# Designing an antibody Fv against NirD

The target is the nitrite reductase small subunit NirD.

Target sequence: MSSTVVCRLDQLTPNLGAAALLENDRQIALFRLQSGESETVYAVDNVDPYTGVGVLSRGIVGEHDGRPVVASPLLKQKFYLDTGESLQGDEKSLATYTVGIDDGNVVISE

Starting Fv, numbered sequentially along each chain: VH: QITLKESGPTLVKPTQTLTLTCTVSGFLEPGDLSHWIRQPPGKALEWLGVIFYLDAKEYNAAFMSRLTITKDNSKNQVVLTMNNMDPVDTATYYCARDLGFIDALVYWGQGTLVTVSS VL: DIQMTQSPSSLSASVGDRVTITCKASQDVRFFLAWYQQKPGKAPKLLIYDASKRHTGVPDRFSGSGYGTDFTFTISSLQPEDIATYFCQQDVSFPYTFGQGTKLEIK

Structure prediction before any mutation:
């Protein structure tokens, strides 16, 4: 089991993405989102699988059927943040990462 | 309130190049995309193309050999250029924008008639 | 390209009637389907997006349903101002394509 502290929770702006780099040069995008009274941090690949460009942290956040979604800023392709699945239903998807909060630290488990 | 206005109306002779400018006013969101659509008299709408905010473009394959869409973000303008016009290209031309997460075309210009005739 | 086929091509109904228009896509468009109203000489107006979501300001009598290839648009109680042509459109993939339209008239 491998865990990486990537930032402090209070460094994440609610409802905006932030990019981080993991140990093996993997780019991830973090999204600190609220749902009612609860707050969840999602972590996905930052690389847009349609273009190969690391831009998802700059994507537009929304929802579909109560699930959080990010739209890539390049071609507006949309992905569920919880599973990485494409909304258009083609085979391109984002890897997702398990996120924990430990004493105010955002921790990614691989 | 976002408004869009196409330049025109325009009379164009066969083989000439059409240039239309769409001016967008009101509050613009990053990621809202501008599309061009046309409607020949009495016929269905035809989607022509879209330009993305990082200047990527998608064109309808039926028109792509003679179609160029460009933009000037400093003027909030999107420009359609269509070469080698023919009488069958006579139509009302619209610019339209999607909005944030909505891919559907939320805002439409009033449209401009382009007539292609000798 | 994804073909969008509407049914019927024209329709006559009385004020207060329930009106139903259908749209069939030649390929799976999931929920990426919009409905527009177009009055003569005017630009289209978005009514429904994502198959079933009313755009802001659209009256409750307008609704949409469906998923995949078969979609339905309904006016629950027709009003005189609803005289128009109605179009479906898929926005799952480029080129965006439109149905041929349904012309709605009041008896």

All structures and binding effects here are computed, and none has been tested experimentally.

## 1. Light-chain Arg30

Upon mutation of light-chain arginine 30 to isoleucine, the complex is predicted to form far less readily. In the parent sequence, meaning the best design so far, this CDR-L1 arginine hydrogen-bonds to the backbone of target Leu87 and rests against target Gln88 and Gly89. The variant has no reliable binding pose, perhaps because an isoleucine side chain cannot donate that bond.

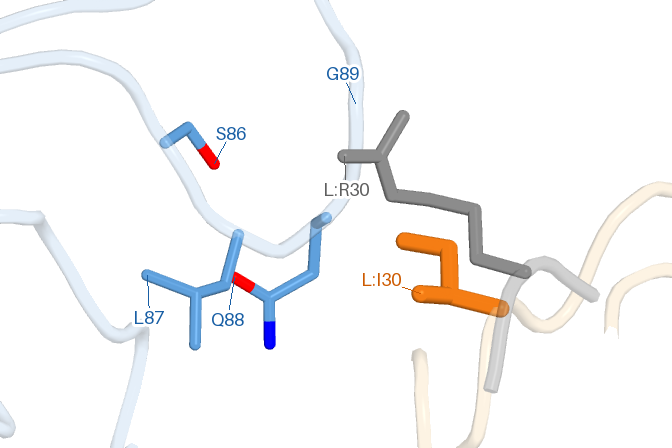
Light-chain arginine 30 to isoleucine, with the old side chain gray, the new one orange and target Ser86, Leu87, Gln88 and Gly89 blue. These views use one predicted model apiece and draw its polar contacts as dashes; a bond that most other predictions lack is treated as absent in the text.

## 2. Heavy-chain Gly31 and Asp103

Our model estimates that mutating heavy-chain glycine 31 to threonine and aspartate 103 to threonine boosts binding. In CDR-H1, Thr31 keeps the backbone hydrogen bond to target Lys76 and adds packing against target Ile60. In CDR-H3, position 103 trades a salt bridge with target Lys78 for packing against Lys76. Heavy-chain Asp98 also settles against that lysine, while heavy-chain Leu54 leaves target Leu74.

The new packing may outweigh the losses, though neither mutation can be credited alone. Both enter the parent sequence.

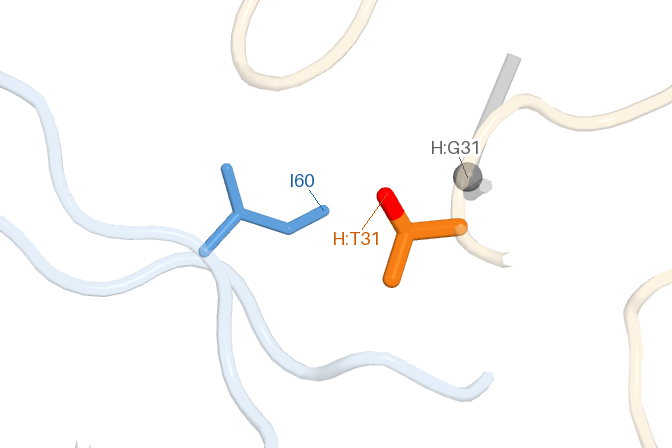
Heavy-chain glycine 31 to threonine, beside target Ile60.

## 3. Light-chain Phe32

The light-chain phenylalanine 32 to threonine variant is expected to bind far less avidly than the parent sequence. The CDR-L1 ring lies against target Leu87 and Gln88, and without it the Fv cannot be placed with confidence. Threonine is probably too small to cover that surface.

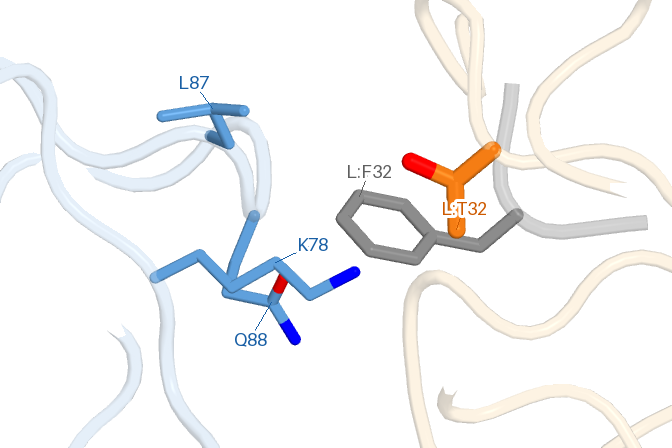
Light-chain phenylalanine 32 to threonine, with target Lys78, Leu87 and Gln88.

## 4. Heavy-chain Asp32

The thing to know about heavy-chain aspartate 32 to glutamate is that it weakens the predicted interaction. The CDR-H1 aspartate only grazes target Lys76. Glutamate makes no lasting contact, and heavy-chain Asp98 loses its packing against the same lysine. Since the charge is unchanged, the extra methylene group may disturb the local fit.

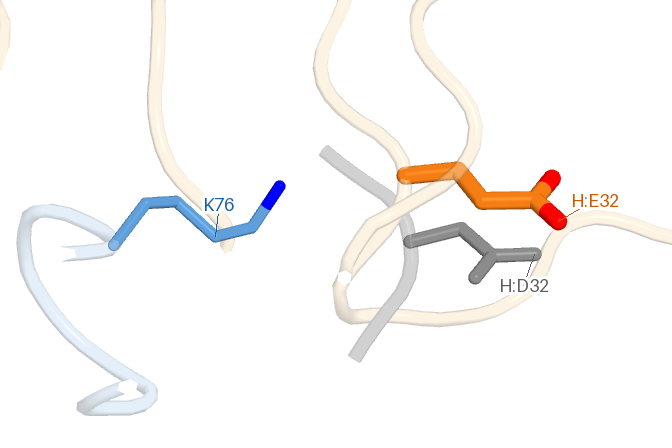
Heavy-chain aspartate 32 to glutamate, near target Lys76.

## 5. Heavy-chain Asp98 and Phe101

With heavy-chain aspartate 98 to tryptophan and phenylalanine 101 to glutamate, the modeled Fv appears to bind far less tightly. In the parent CDR-H3, Asp98 forms a salt bridge with target Lys76. Phe101 nestles among target Ile60, Val61, Gly62, Val69, Ala71 and Lys78, with a backbone hydrogen bond to Lys78.

No dependable pose emerges. Losing an ion pair and placing a charge on a largely nonpolar patch could each be costly.

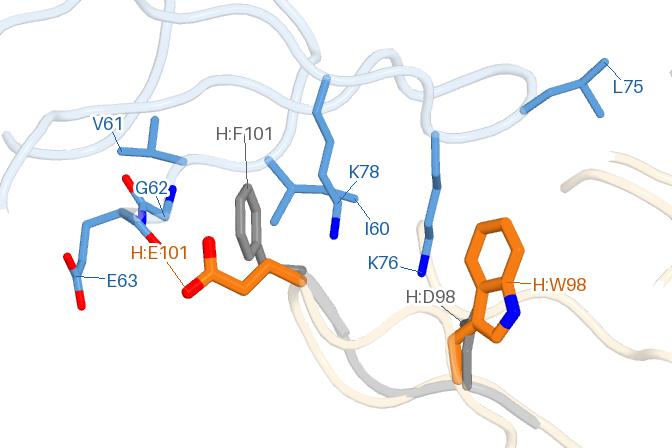
Heavy-chain aspartate 98 to tryptophan and phenylalanine 101 to glutamate, laid onto the parent pose near target Ile60, Val61, Lys76 and Lys78.

## 6. Light-chain Asp91

Upon mutation of light-chain aspartate 91 to proline, the complex is predicted to form much less readily. This CDR-L3 aspartate only brushes target Gln88, so its contacts do not explain why the pose becomes uncertain. Proline restricts the backbone and may distort the loop.

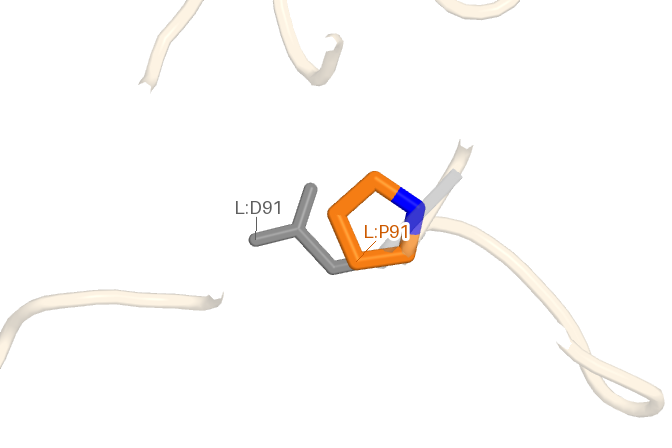
Light-chain aspartate 91 to proline, with no target residue close enough to draw.

## 7. Heavy-chain Gly100

Our model estimates that heavy-chain glycine 100 to tryptophan diminishes binding. The indole reaches target Ile60 and Val61, but position 100 loses its backbone hydrogen bond to target Lys76. Heavy-chain Leu99 makes one instead, and heavy-chain Leu54 regains target Leu74. Meanwhile, heavy-chain Asp98 and Thr103 stop packing against Lys76. The bulky ring seems to rearrange CDR-H3 at a cost the new contacts do not repay.

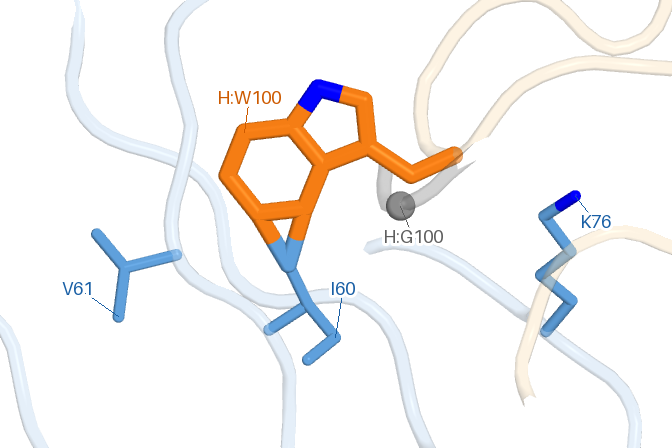
Heavy-chain glycine 100 to tryptophan, with target Ile60, Val61 and Lys76.

## 8. Heavy-chain Phe101 and light-chain Phe32

The design combining heavy-chain phenylalanine 101 to glutamate with light-chain phenylalanine 32 to threonine is expected to bind far less avidly than the parent sequence. It removes the rings covering the target's Ile60 patch and Leu87 loop, and yields no trustworthy pose. The light-chain mutation is very damaging alone, so the glutamate's share is unknown.

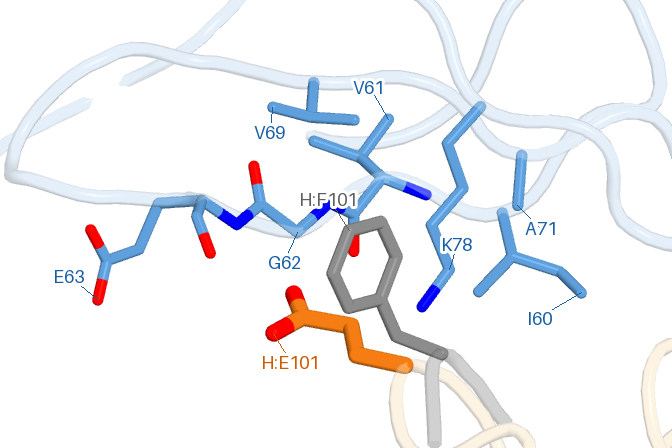
Heavy-chain phenylalanine 101 to glutamate, laid onto the parent pose near target Ile60, Glu63, Val69 and Ala71.

## 9. Heavy-chain Phe101 and light-chain Phe32

Pairing heavy-chain phenylalanine 101 to tyrosine with light-chain phenylalanine 32 to asparagine greatly weakens the predicted interaction. Tyrosine keeps the ring but brings a hydroxyl to the nonpolar site around target Val69 and Ala71. Asparagine offers target Leu87 little hydrophobic surface. Either change could explain why the pose is unresolved.

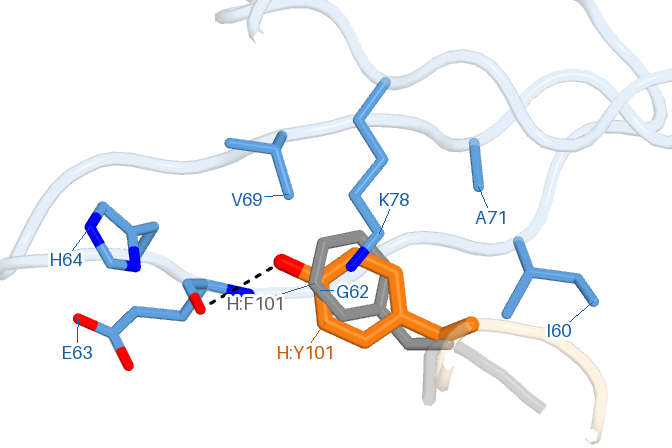
Heavy-chain phenylalanine 101 to tyrosine, with target Ile60, His64, Val69 and Ala71.

## 10. Heavy-chain Thr31 and Gly100

With heavy-chain threonine 31 to glycine and glycine 100 to tyrosine, the modeled Fv appears to bind much less tightly. Both parent residues make backbone hydrogen bonds to target Lys76, and Thr31 also touches target Ile60. The variant has no clear pose, possibly because it gives up that packing while crowding CDR-H3.

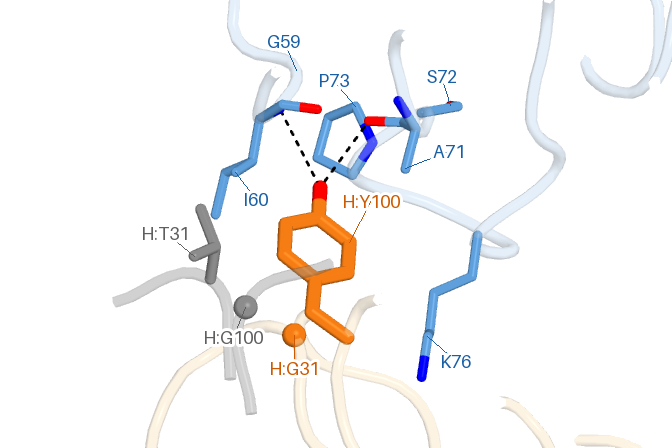
Heavy-chain threonine 31 to glycine and glycine 100 to tyrosine, with target Ile60, Pro73 and Lys76.

## 11. Heavy-chain Phe52 and light-chain Arg30

Upon mutation of heavy-chain phenylalanine 52 to tyrosine and light-chain arginine 30 to glutamine, the complex is predicted to form far less readily. In the parent, Phe52 of CDR-H2 leans on target Pro73 and Leu74, while Arg30 bonds to the backbone of target Leu87. The variant cannot be reliably positioned. Glutamine lacks arginine's reach and charge, which may matter given design 1, but the tyrosine could also contribute.

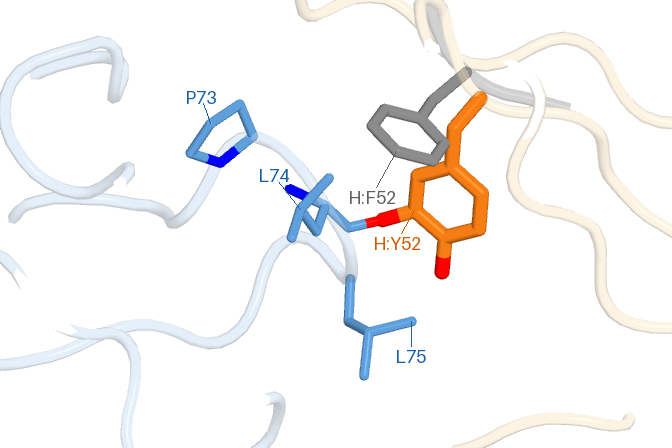
Heavy-chain phenylalanine 52 to tyrosine, with target Pro73, Leu74 and Leu75.

## 12. Heavy-chain Gly100 and Phe101

Our model estimates that heavy-chain glycine 100 to tyrosine with phenylalanine 101 to leucine sharply diminishes binding. These neighbors tie CDR-H3 to target Lys76 and Lys78 through backbone hydrogen bonds, and no convincing pose survives their replacement. Tyrosine may strain the loop, and leucine, though hydrophobic, lacks the ring's broad face.

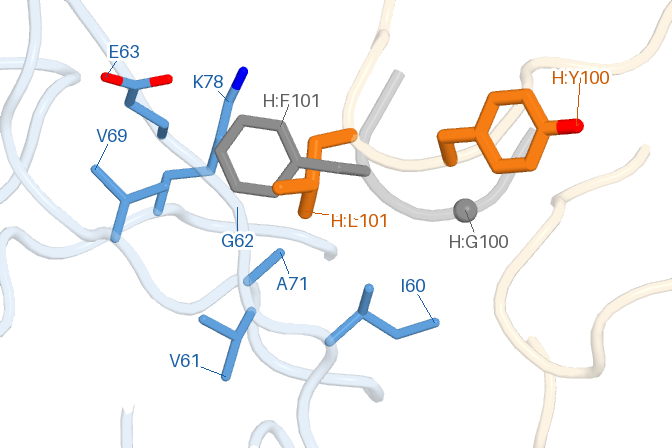
Heavy-chain glycine 100 to tyrosine and phenylalanine 101 to leucine, with target Ile60, Val61, Val69 and Lys78.

## 13. Heavy-chain Thr103 and light-chain Phe32

The design with heavy-chain threonine 103 to serine and light-chain phenylalanine 32 to valine is expected to bind far less avidly than the parent sequence. Both mutations shrink a packing side chain, the first at target Lys76 and the second at target Leu87 and Gln88. The pose is uncertain, as in every design lacking Phe32, so the missing ring is a plausible cause, although serine's effect is not isolated.

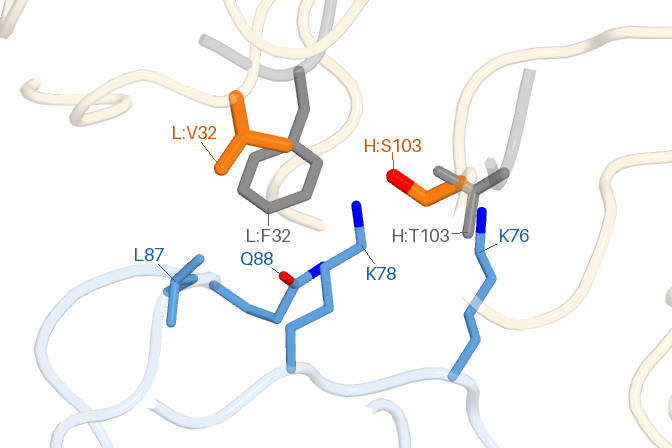
Heavy-chain threonine 103 to serine and light-chain phenylalanine 32 to valine, with target Lys76, Lys78, Leu87 and Gln88.

## 14. Heavy-chain Leu99

The thing to know about heavy-chain leucine 99 to lysine is that it strengthens the predicted interaction. Either residue at this CDR-H3 position only skims target Lys76, so contacts do not explain the gain. One possibility is that a positive charge suits a target that is acidic overall. Lys99 joins the parent sequence.

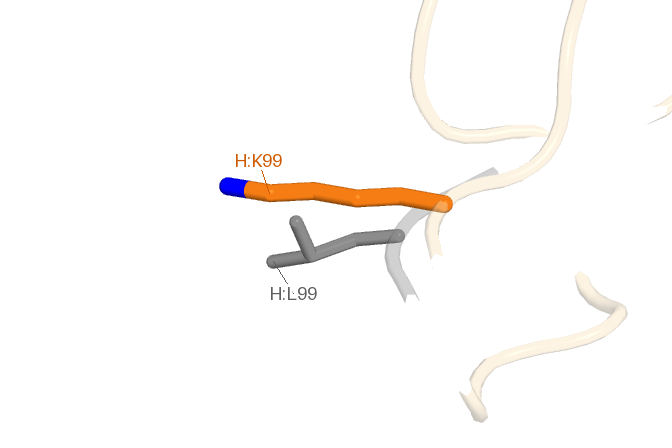
Heavy-chain leucine 99 to lysine, with no target residue near enough to show.

## 15. Heavy-chain Thr31 and Gly100

With heavy-chain threonine 31 to leucine and glycine 100 to tyrosine, the modeled Fv appears to bind less tightly. Both backbone hydrogen bonds to target Lys76 persist, and Leu31 reaches target Pro73 as well as Ile60. However, heavy-chain Leu33 and light-chain Phe94 lose target Leu75, and light-chain Val92 loses a backbone hydrogen bond to target Gln88. The added bulk may shift the Fv enough to loosen contacts elsewhere.

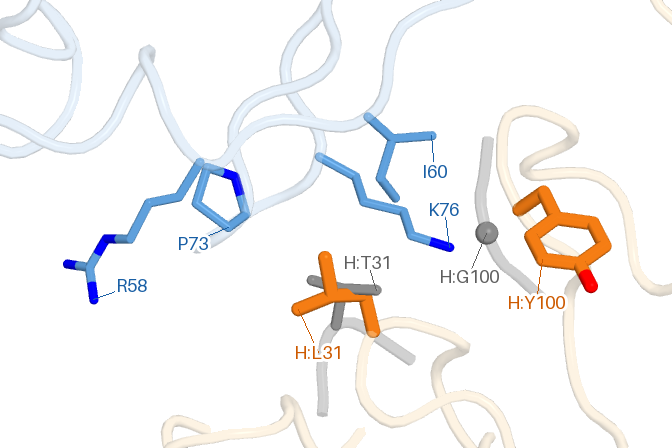
Heavy-chain threonine 31 to leucine and glycine 100 to tyrosine, with target Arg58, Ile60, Pro73 and Lys76.

## 16. Heavy-chain Phe101 and Ile102

Upon mutation of heavy-chain phenylalanine 101 to leucine and isoleucine 102 to leucine, the complex is predicted to form much less readily. No well-defined pose results. Ile102 hardly meets target Lys76, whereas Phe101 fills the patch around target Ile60 and Val69. Poorer filling is a reasonable explanation, but altered branching at position 102 could also reshape the loop.

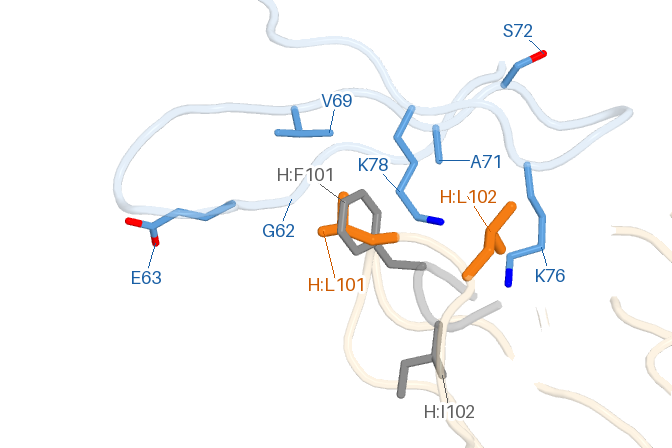
Heavy-chain phenylalanine 101 to leucine and isoleucine 102 to leucine, with target Val69, Ala71, Lys76 and Lys78.

## 17. Heavy-chain Glu29 and Phe52

Our model estimates that heavy-chain glutamate 29 to leucine with phenylalanine 52 to glycine greatly boosts binding. Position 29 in CDR-H1 has no stable target contact before or after, and Gly52 retains only a glancing touch on target Leu74. The new packing comes from its CDR-H2 neighbors: Tyr53 meets target Pro73, while Leu54 and Ala56 meet target Leu74.

Removing the ring may let the loop settle closer, though Leu29 could help indirectly. Both mutations enter the parent sequence.

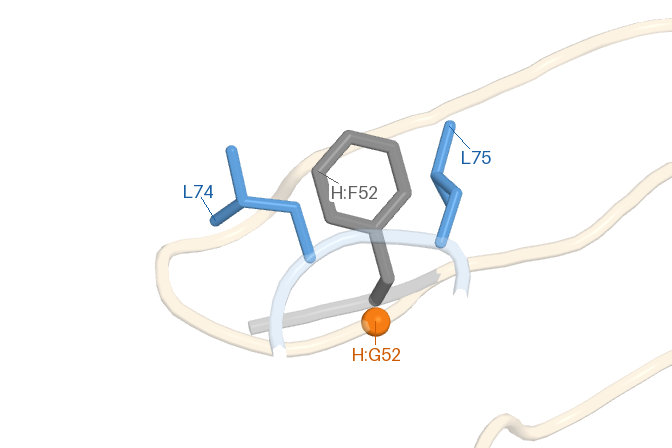
Heavy-chain phenylalanine 52 to glycine, with target Leu74 and Leu75.

## 18. Heavy-chain Gly52

The heavy-chain glycine 52 to methionine variant is expected to bind less avidly than the parent sequence. Methionine restores direct packing against target Leu74, but heavy-chain Thr31 loses target Pro73. This single mutation supports the idea that leaving room at position 52 helps nearby residues fit, and Gly52 stays.

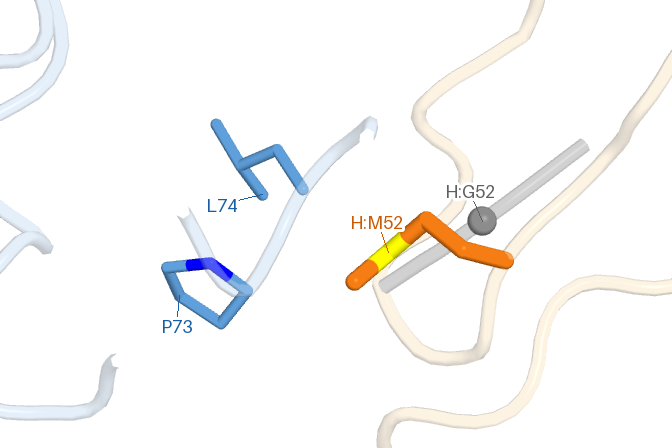
Heavy-chain glycine 52 to methionine, with target Pro73 and Leu74.

## What NirD wants from a binder

Design 17 is the best overall and is predicted to bind far better than the start. Its mutations are all in the heavy chain: glutamate 29 to leucine, glycine 31 to threonine, phenylalanine 52 to glycine, leucine 99 to lysine and aspartate 103 to threonine.

Final sequence: VH: QITLKESGPTLVKPTQTLTLTCTVSGFLLPTDLSHWIRQPPGKALEWLGVIGYLDAKEYNAAFMSRLTITKDNSKNQVVLTMNNMDPVDTATYYCARDKGFITALVYWGQGTLVTVSS VL: DIQMTQSPSSLSASVGDRVTITCKASQDVRFFLAWYQQKPGKAPKLLIYDASKRHTGVPDRFSGSGYGTDFTFTISSLQPEDIATYFCQQDVSFPYTFGQGTKLEIK

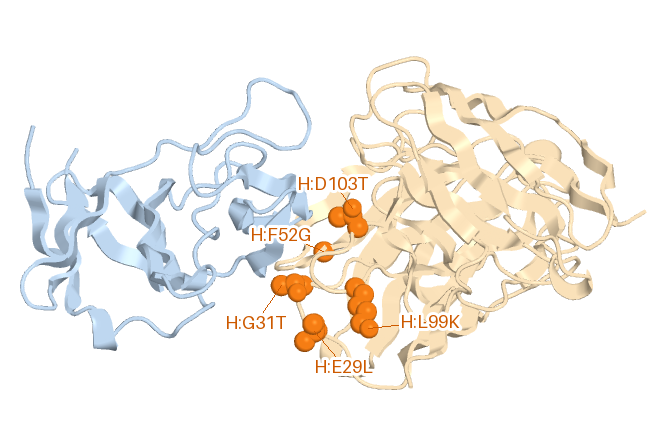
The final complex, with the target pale blue, the binder pale orange and side chains that differ from the start as orange spheres.

The predictions favor phenylalanine at heavy-chain position 101, covering the target's nonpolar strand surface at Ile60, Val61, Val69 and Ala71, although it is only ever replaced alongside another mutation. They also favor surrounding target Lys76 with heavy-chain residues: salt bridges from Asp32 and Asp98, backbone hydrogen bonds from Thr31 and Gly100, and packing from Leu33 and Thr103.

At the target's Pro73 to Leu75 loop, the models prefer glycine at heavy-chain position 52, with neighboring Tyr53, Leu54 and Ala56 doing the packing and Tyr53 hydrogen-bonding to target Arg58. Around target Leu87 and Gln88, they favor the long hydrogen-bond donor of light-chain Arg30 and the ring of light-chain Phe32, with light-chain Phe31 packing alongside. Heavy-chain Lys99 is preferred without a clear contact to explain it.

The predictions argue against bulk at heavy-chain positions 52 and 100, a longer acid at heavy-chain position 32, proline at light-chain position 91, and smaller side chains in place of heavy-chain Phe101 or light-chain Arg30 and Phe32.